# Mutating a minibinder against UPF0235 protein COA65_09540

Our target is UPF0235 protein COA65_09540, from Alphaproteobacteria.

Target sequence: MAKGHPFSERAGVTGVTYVAVHVTPKASRTRIEGLRTDAKGETALKIAVTAAPDQGKANAAMCRLLAREWGLAKRQITIVQGAKARRKLLRLSDNRNALAQRLEAWLKTHHG

Starting binder: MSLENARFQVHPFGKKGDYLLLVWAPNGALFLVLVRAPSEEEAKAKARRYLRKHGEEILEEEKQ

This is the structural model for those sequences.
Amino acid sequence: MAKGHPFSERAGVTGVTYVAVHVTPKASRTRIEGLRTDAKGETALKIAVTAAPDQGKANAAMCRLLAREWGLAKRQITIVQGAKARRKLLRLSDNRNALAQRLEAWLKTHHG
Amino acid sequence: MSLENARFQVHPFGKKGDYLLLVWAPNGALFLVLVRAPSEEEAKAKARRYLRKHGEEILEEEKQ
């Protein structure tokens, strides 16, 4: 009988960020490449990694890149959909609510 | 999900016409939405469509 309040159930989403990414393995360099649009018109953050296409290696490389670029620990980055697919949904957790400010600063210096 | 009170920030990102938007949903979640658009106003419109289509599905999976 452990029911929370319906209105309080989303308190845990504060400090949580979602982003769709597309990971290309075996690229010539590891970097964020901009926007990718698939054949259905769905967009994602395009990420290239030099790591092999094995899901664990490419995923780890992607997480390391984003952790470095956005000032996160790797444990703050979770693949919540598509762990075995190139298109993935990520959840980024940041208990200090500083991630948005870091992203804003990163975006001012990242022009593609 | 309702986006009437969502807060949007629009940022140029990469090629001309490409944007990354920060969208704060009313429940406190932040979404990074990538769009290609001819203007900031169209970028916001596309981000709203993306989140109307996918936002509840994303948040529902977090309840599991």
């Amino acid at each position: 009988m452990a029911k929370g309040h319906p209105f309080s159930e989303r308190a845990g989403v504060t400090g949580v960020t979602y982003v769709a990414v597309h990971v290309t393995p075996k690229a010539s360099r590891t970097r964020i490449e901009g926007l990718r649009t698939d054949a259905k018109g769905e967009t994602a953050l395009k990420i290239a990694v030099t790591a092999a296409p094995d899901q664990g290696k490419a995923n780890a490389a992607m997480c390391r890149l984003l952790a470095r670029e956005w000032g996160l620990a790797k444990r703050q980055i979770t693949i919540v959909q598509g762990a075995k697919a190139r298109r993935k949904l990520l959840r980024l957790s940041d208990n200090r609510n500083a991630l948005a400010q870091r992203l804003e600063a990163w975006l001012k210096t990242h022009h593609g | 999900m309702s986006l009437e009170n969502a807060r949007f920030q629009v940022h140029p990102f990469g090629k001309k016409g490409d944007y990354l938007l920060l969208v704060w949903a009313p429940n406190g979640a932040l979404f990074l939405v990538l769009v290609r658009a001819p203007s900031e106003e169209e970028a916001k419109a596309k981000a709203r469509r993306y989140l109307r289509k996918h936002g509840e599905e994303i948040l529902e999976e977090e309840k599991q």

Every structure and outcome we discuss comes from computation, and none from measurement.

## Step 1: L59I

We begin with L59I, in the binder's helix, which is predicted to weaken binding. Leucine rests against target Y18, whereas isoleucine finds no lasting partner. The two are the same size, so shape is the likely issue: isoleucine branches closer to the backbone and may not reach the ring. The starting design remains the running best.

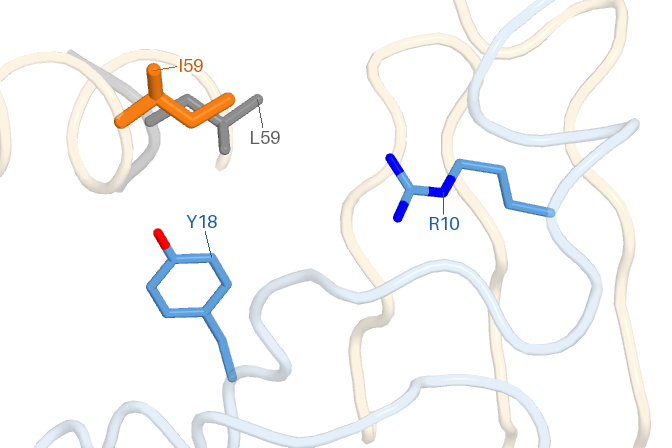
L59I near target R10 and Y18, with the old side chain in gray, the new one in orange and target residues in blue. Here and below, any dashes link polar atoms that lie close in one sampled model; the text counts only contacts that most of the models share.

## Step 2: Y50W

Y50W, in the same helix, is predicted to strengthen binding. Tyrosine only grazes target A20, E42 and R87, and tryptophan grazes just E42, so the contacts do not explain the gain. We carry W50 forward in the new running best.

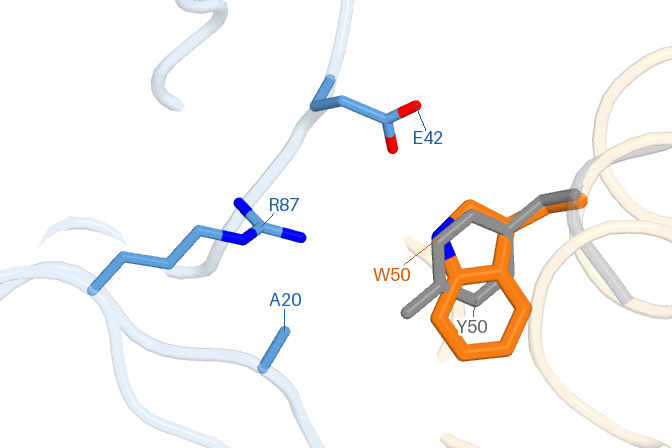
Y50W with target A20, E42 and R87.

## Step 3: W24R

On the binder's second strand, W24R is predicted to weaken binding sharply. Tryptophan lies against target A100, which arginine hardly reaches. A flexible, charged side chain is probably a poor substitute for a broad ring covering this nonpolar spot. We keep W24.

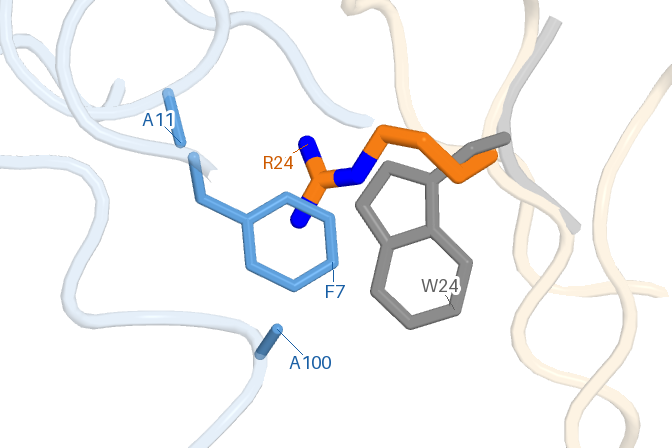
W24R with target F7, A11 and A100.

## Step 4: R7E

With R7E, on the first strand, predicted binding stays about the same. Arginine has no stable partner on the target, while glutamate forms a salt bridge with target R10. Perhaps that pairing only repays the cost of taking the charges out of water. The running best is unchanged.

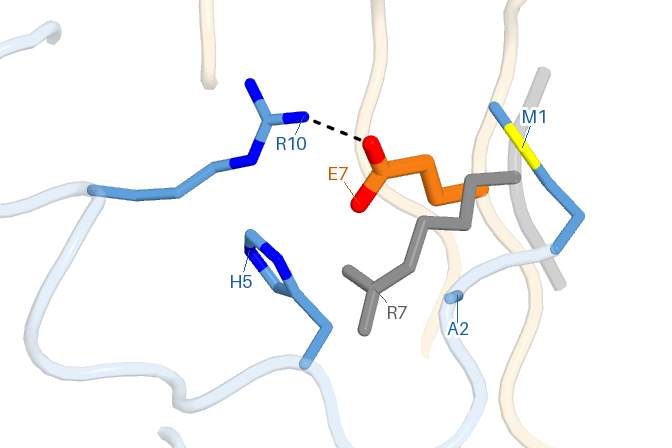
R7E with target M1, A2, H5 and R10.

## Step 5: L30Y

Now to the third strand, where L30Y is predicted to weaken binding greatly. Leucine touches target T17 and A100, and its backbone hydrogen-bonds to the backbones of target V16 and Y18, pairing the two proteins strand to strand.

Tyrosine finds other hydrogen bonds, to target T17 and A100, but the binder shifts and the original pairing goes, along with the backbone bond from binder L32 to target Y18. The ring seems too bulky to fit while the strands stay aligned, and L30 stays.

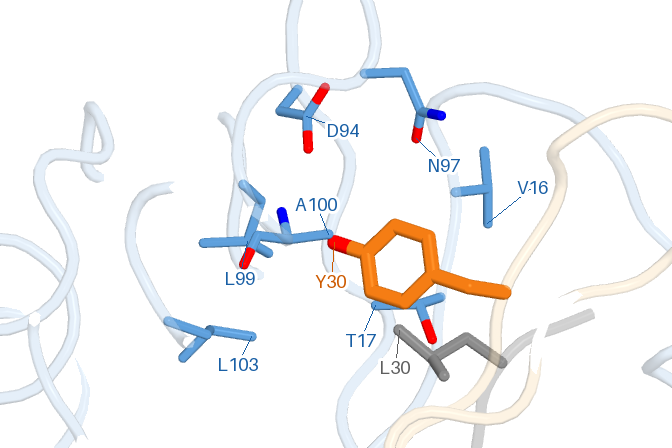
L30Y among target V16, T17, N97, A100 and L103.

## Step 6: P12F

P12F, on the first strand, is predicted to weaken binding by a wide margin. Proline only brushes target H111, yet with phenylalanine the binder cannot be placed reliably, so we have no new contacts to read. Proline restricts the backbone and may set up the following loop, where binder F13 meets the target. We retain it.

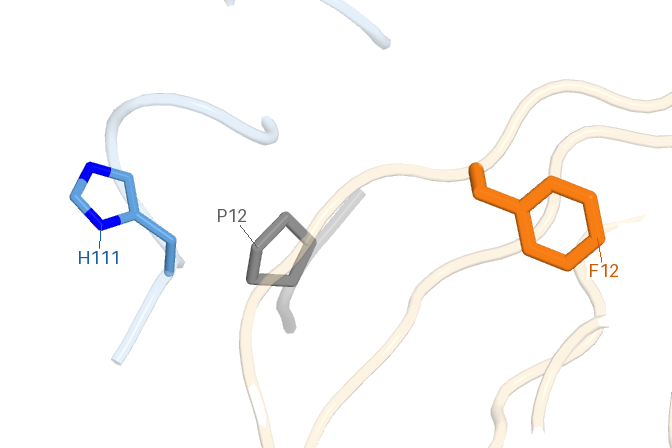
P12F laid onto the earlier design's pose, beside target H111.

## Step 7: F31H

A large weakening of binding is predicted for F31H, on the third strand. Phenylalanine sits against target Y18, while the histidine variant has no dependable docked arrangement. Histidine is also aromatic, but smaller and more polar, which suggests that this site needs a hydrophobic ring. F31 remains.

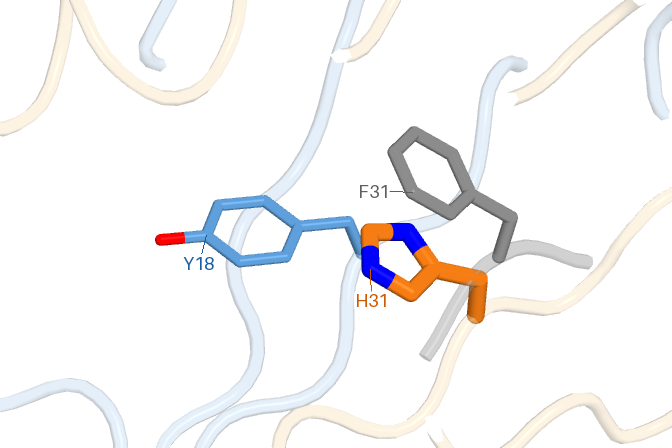
F31H beside target Y18.

## Step 8: A29V

A29V, on the same strand, is predicted to strengthen binding. In the running best, alanine just skims target V16 and Y18. Valine nestles against target V13 and Y18 and forms a backbone-to-backbone hydrogen bond with V13. Its extra methyl groups plausibly fill a gap, and its branched shape suits a strand.

Elsewhere, binder P12 settles against target H111, and binder E62 stops packing against target Y18. The running best now carries W50 and V29.

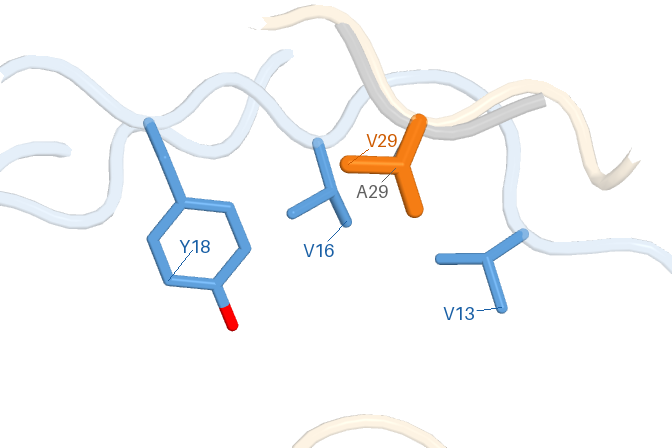
A29V with target V13, V16 and Y18.

## Step 9: P12V

Back on the first strand, P12V is predicted to weaken binding severely. Proline now leans on target H111, and valine scarcely meets it. Both a large and a modest hydrophobic replacement have fared badly, so proline's backbone geometry may matter more than this contact. P12 stays.

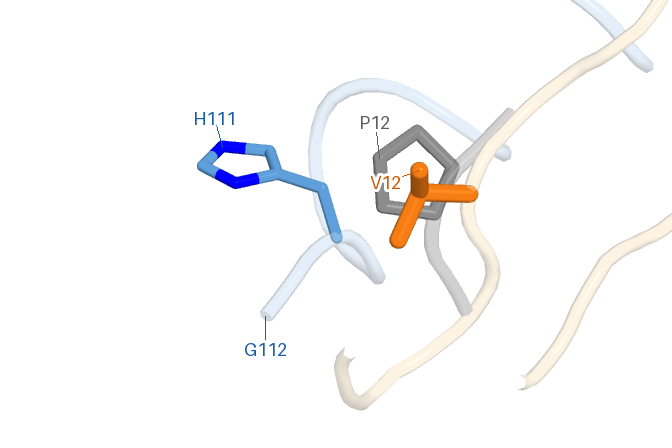
P12V with target H111 and G112.

## Step 10: L34A

L34A, on the third strand, leaves predicted binding essentially unchanged. Leucine contacts target L35, A44 and L45 and makes a backbone hydrogen bond to T43. Alanine loses that bond and the reach to L45, but still touches target L35, T43 and A44. Binder F13 and L20 also move into contact with target L35, which may compensate. We do not carry the mutation forward.

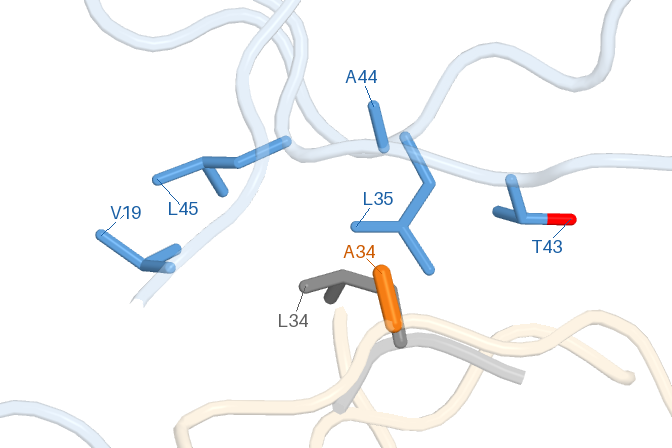
L34A among target V19, L35, T43, A44 and L45.

## Step 11: V35A

One position along, V35A makes little difference to predicted binding. Valine and alanine both sit at the fringe of target L35, so trimming the side chain probably costs the interface little. Binder R36 picks up a contact with that same leucine, and the running best stands.

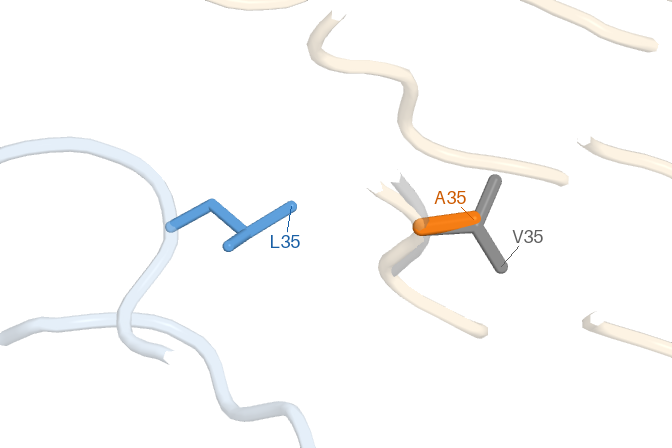
V35A beside target L35.

## Step 12: Q9K

Binding is predicted to hold steady with Q9K, on the first strand. Glutamine's hydrogen bond to target E104 becomes a salt bridge from lysine, and binder H11 also engages E104. Either polar partner appears to satisfy this glutamate, with no evident reward for the charge. We stay with Q9.

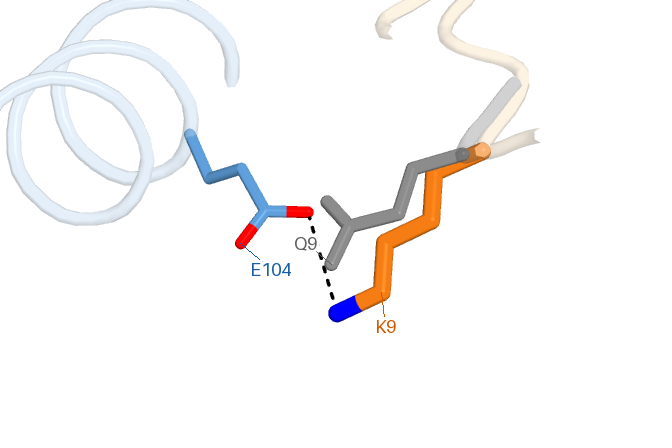
Q9K beside target E104.

## Step 13: L32F

In the middle of the third strand, L32F is predicted to weaken binding substantially. Leucine fits among target T17, V19, W70 and L103 while its backbone pairs with Y18. Phenylalanine keeps most of this, trading the packing at T17 for a backbone hydrogen bond, and binder L34 loses its bond to target T43.

Those changes hardly account for so large a loss. One possibility is that a rigid ring crowds a pocket suited to leucine. L32 is kept.

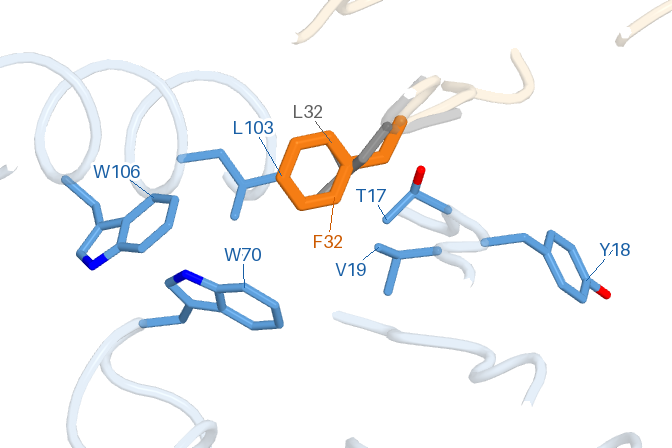
L32F among target T17, Y18, V19, W70, L103 and W106.

## Step 14: G14R

G14R, in the loop after the first strand, is predicted to leave binding much as it is. Glycine makes only glancing contact with target H111. Arginine hydrogen-bonds to the backbones of target I32 and H110 and lies along H110. Pinning down such a flexible side chain may cost as much as those contacts return. The running best keeps G14.

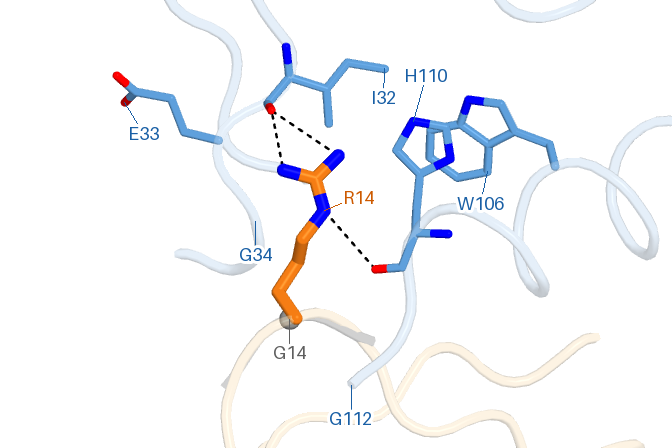
G14R with target I32, E33, G34, W106 and H110.

## Step 15: I58T

Returning to the helix, we find that I58T is predicted to weaken binding. Isoleucine spans target Y18 and L89, while threonine reaches only Y18. A shorter, more polar side chain presumably covers this hydrophobic patch less well, and we keep I58.

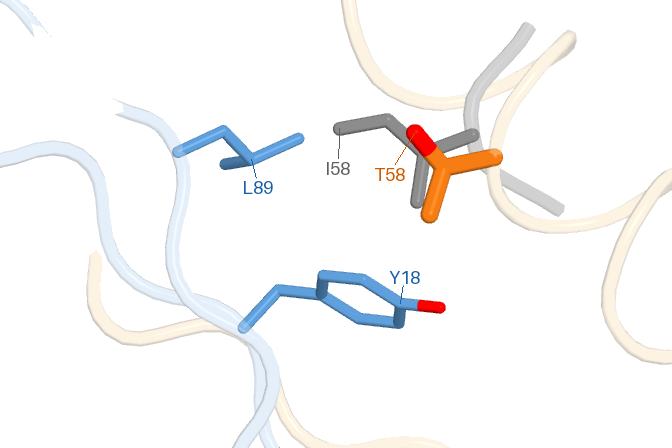
I58T with target Y18 and L89.

## Step 16: L30M

For L30M, on the third strand, the prediction is no real change in binding. Methionine preserves the backbone bonds to target V16 and Y18 and the contacts with T17 and A100, and also reaches target L99. Compare this with tyrosine: the site seems to accept a pliable hydrophobic chain that leaves the strand pairing intact. The running best still has L30.

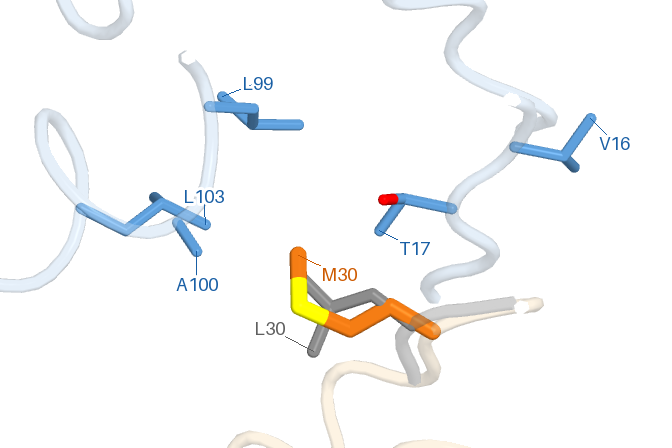
L30M among target V16, T17, L99, A100 and L103.

## Step 17: E62A

E62A, near the end of the helix, is predicted to weaken binding. Glutamate hydrogen-bonds to target Y18 and forms a salt bridge with target R91. Alanine touches Y18 but can make neither polar interaction, which likely explains the loss. E62 stays.

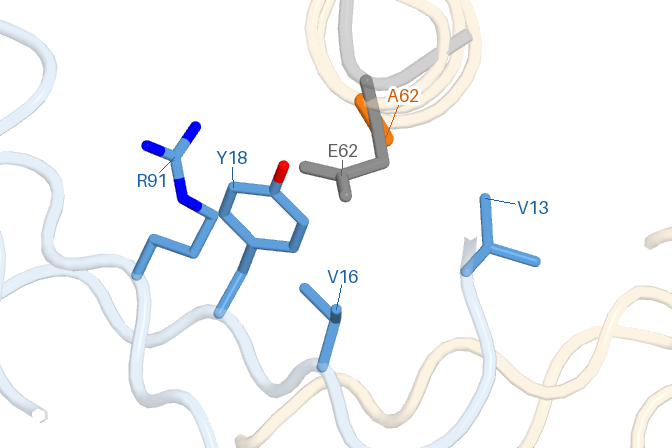
E62A with target V13, V16, Y18 and R91.

## The design with Y50W and A29V

The best design overall carries Y50W and A29V, and is predicted to bind more strongly than the starting binder, with a confidently modelled interface.

Final binder: MSLENARFQVHPFGKKGDYLLLVWAPNGVLFLVLVRAPSEEEAKAKARRWLRKHGEEILEEEKQ

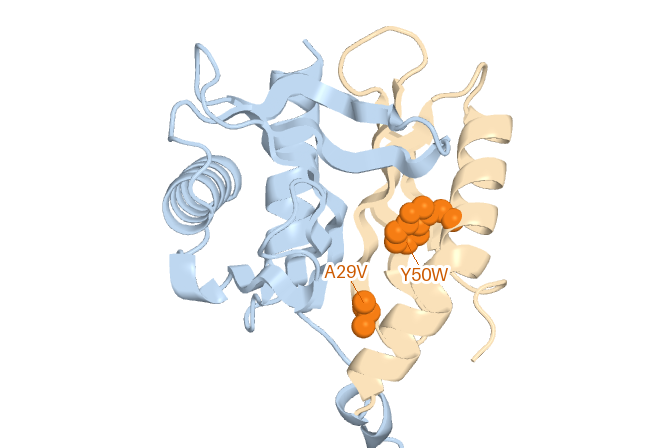
The whole final complex, with the target in pale blue, the binder in pale orange and the changed side chains, V29 and W50, as orange spheres.

## What this target wants from a binder

The predictions favor a binder strand that pairs with the target backbone at V16 and Y18 and carries well-fitted hydrophobic side chains: valine at 29, leucine or methionine at 30, phenylalanine at 31 and leucine at 32. Around target Y18, they also favor isoleucine at binder position 58, leucine at 59 and a glutamate at 62 that can reach target R91.

Beyond that core, they prefer proline at binder position 12, next to F13 and its contacts with target L45, W106 and L107. Tryptophan is preferred at binder positions 24 and 50, though the contacts leave the latter unexplained. Positions 34 and 35 each tolerate alanine, and new polar contacts from 7, 9 or 14 bring no predicted gain.

What the predictions tell us to avoid is putting aromatic rings at binder positions 30 or 32, replacing the proline, removing the glutamate at 62, or making 24, 31 or 58 more polar.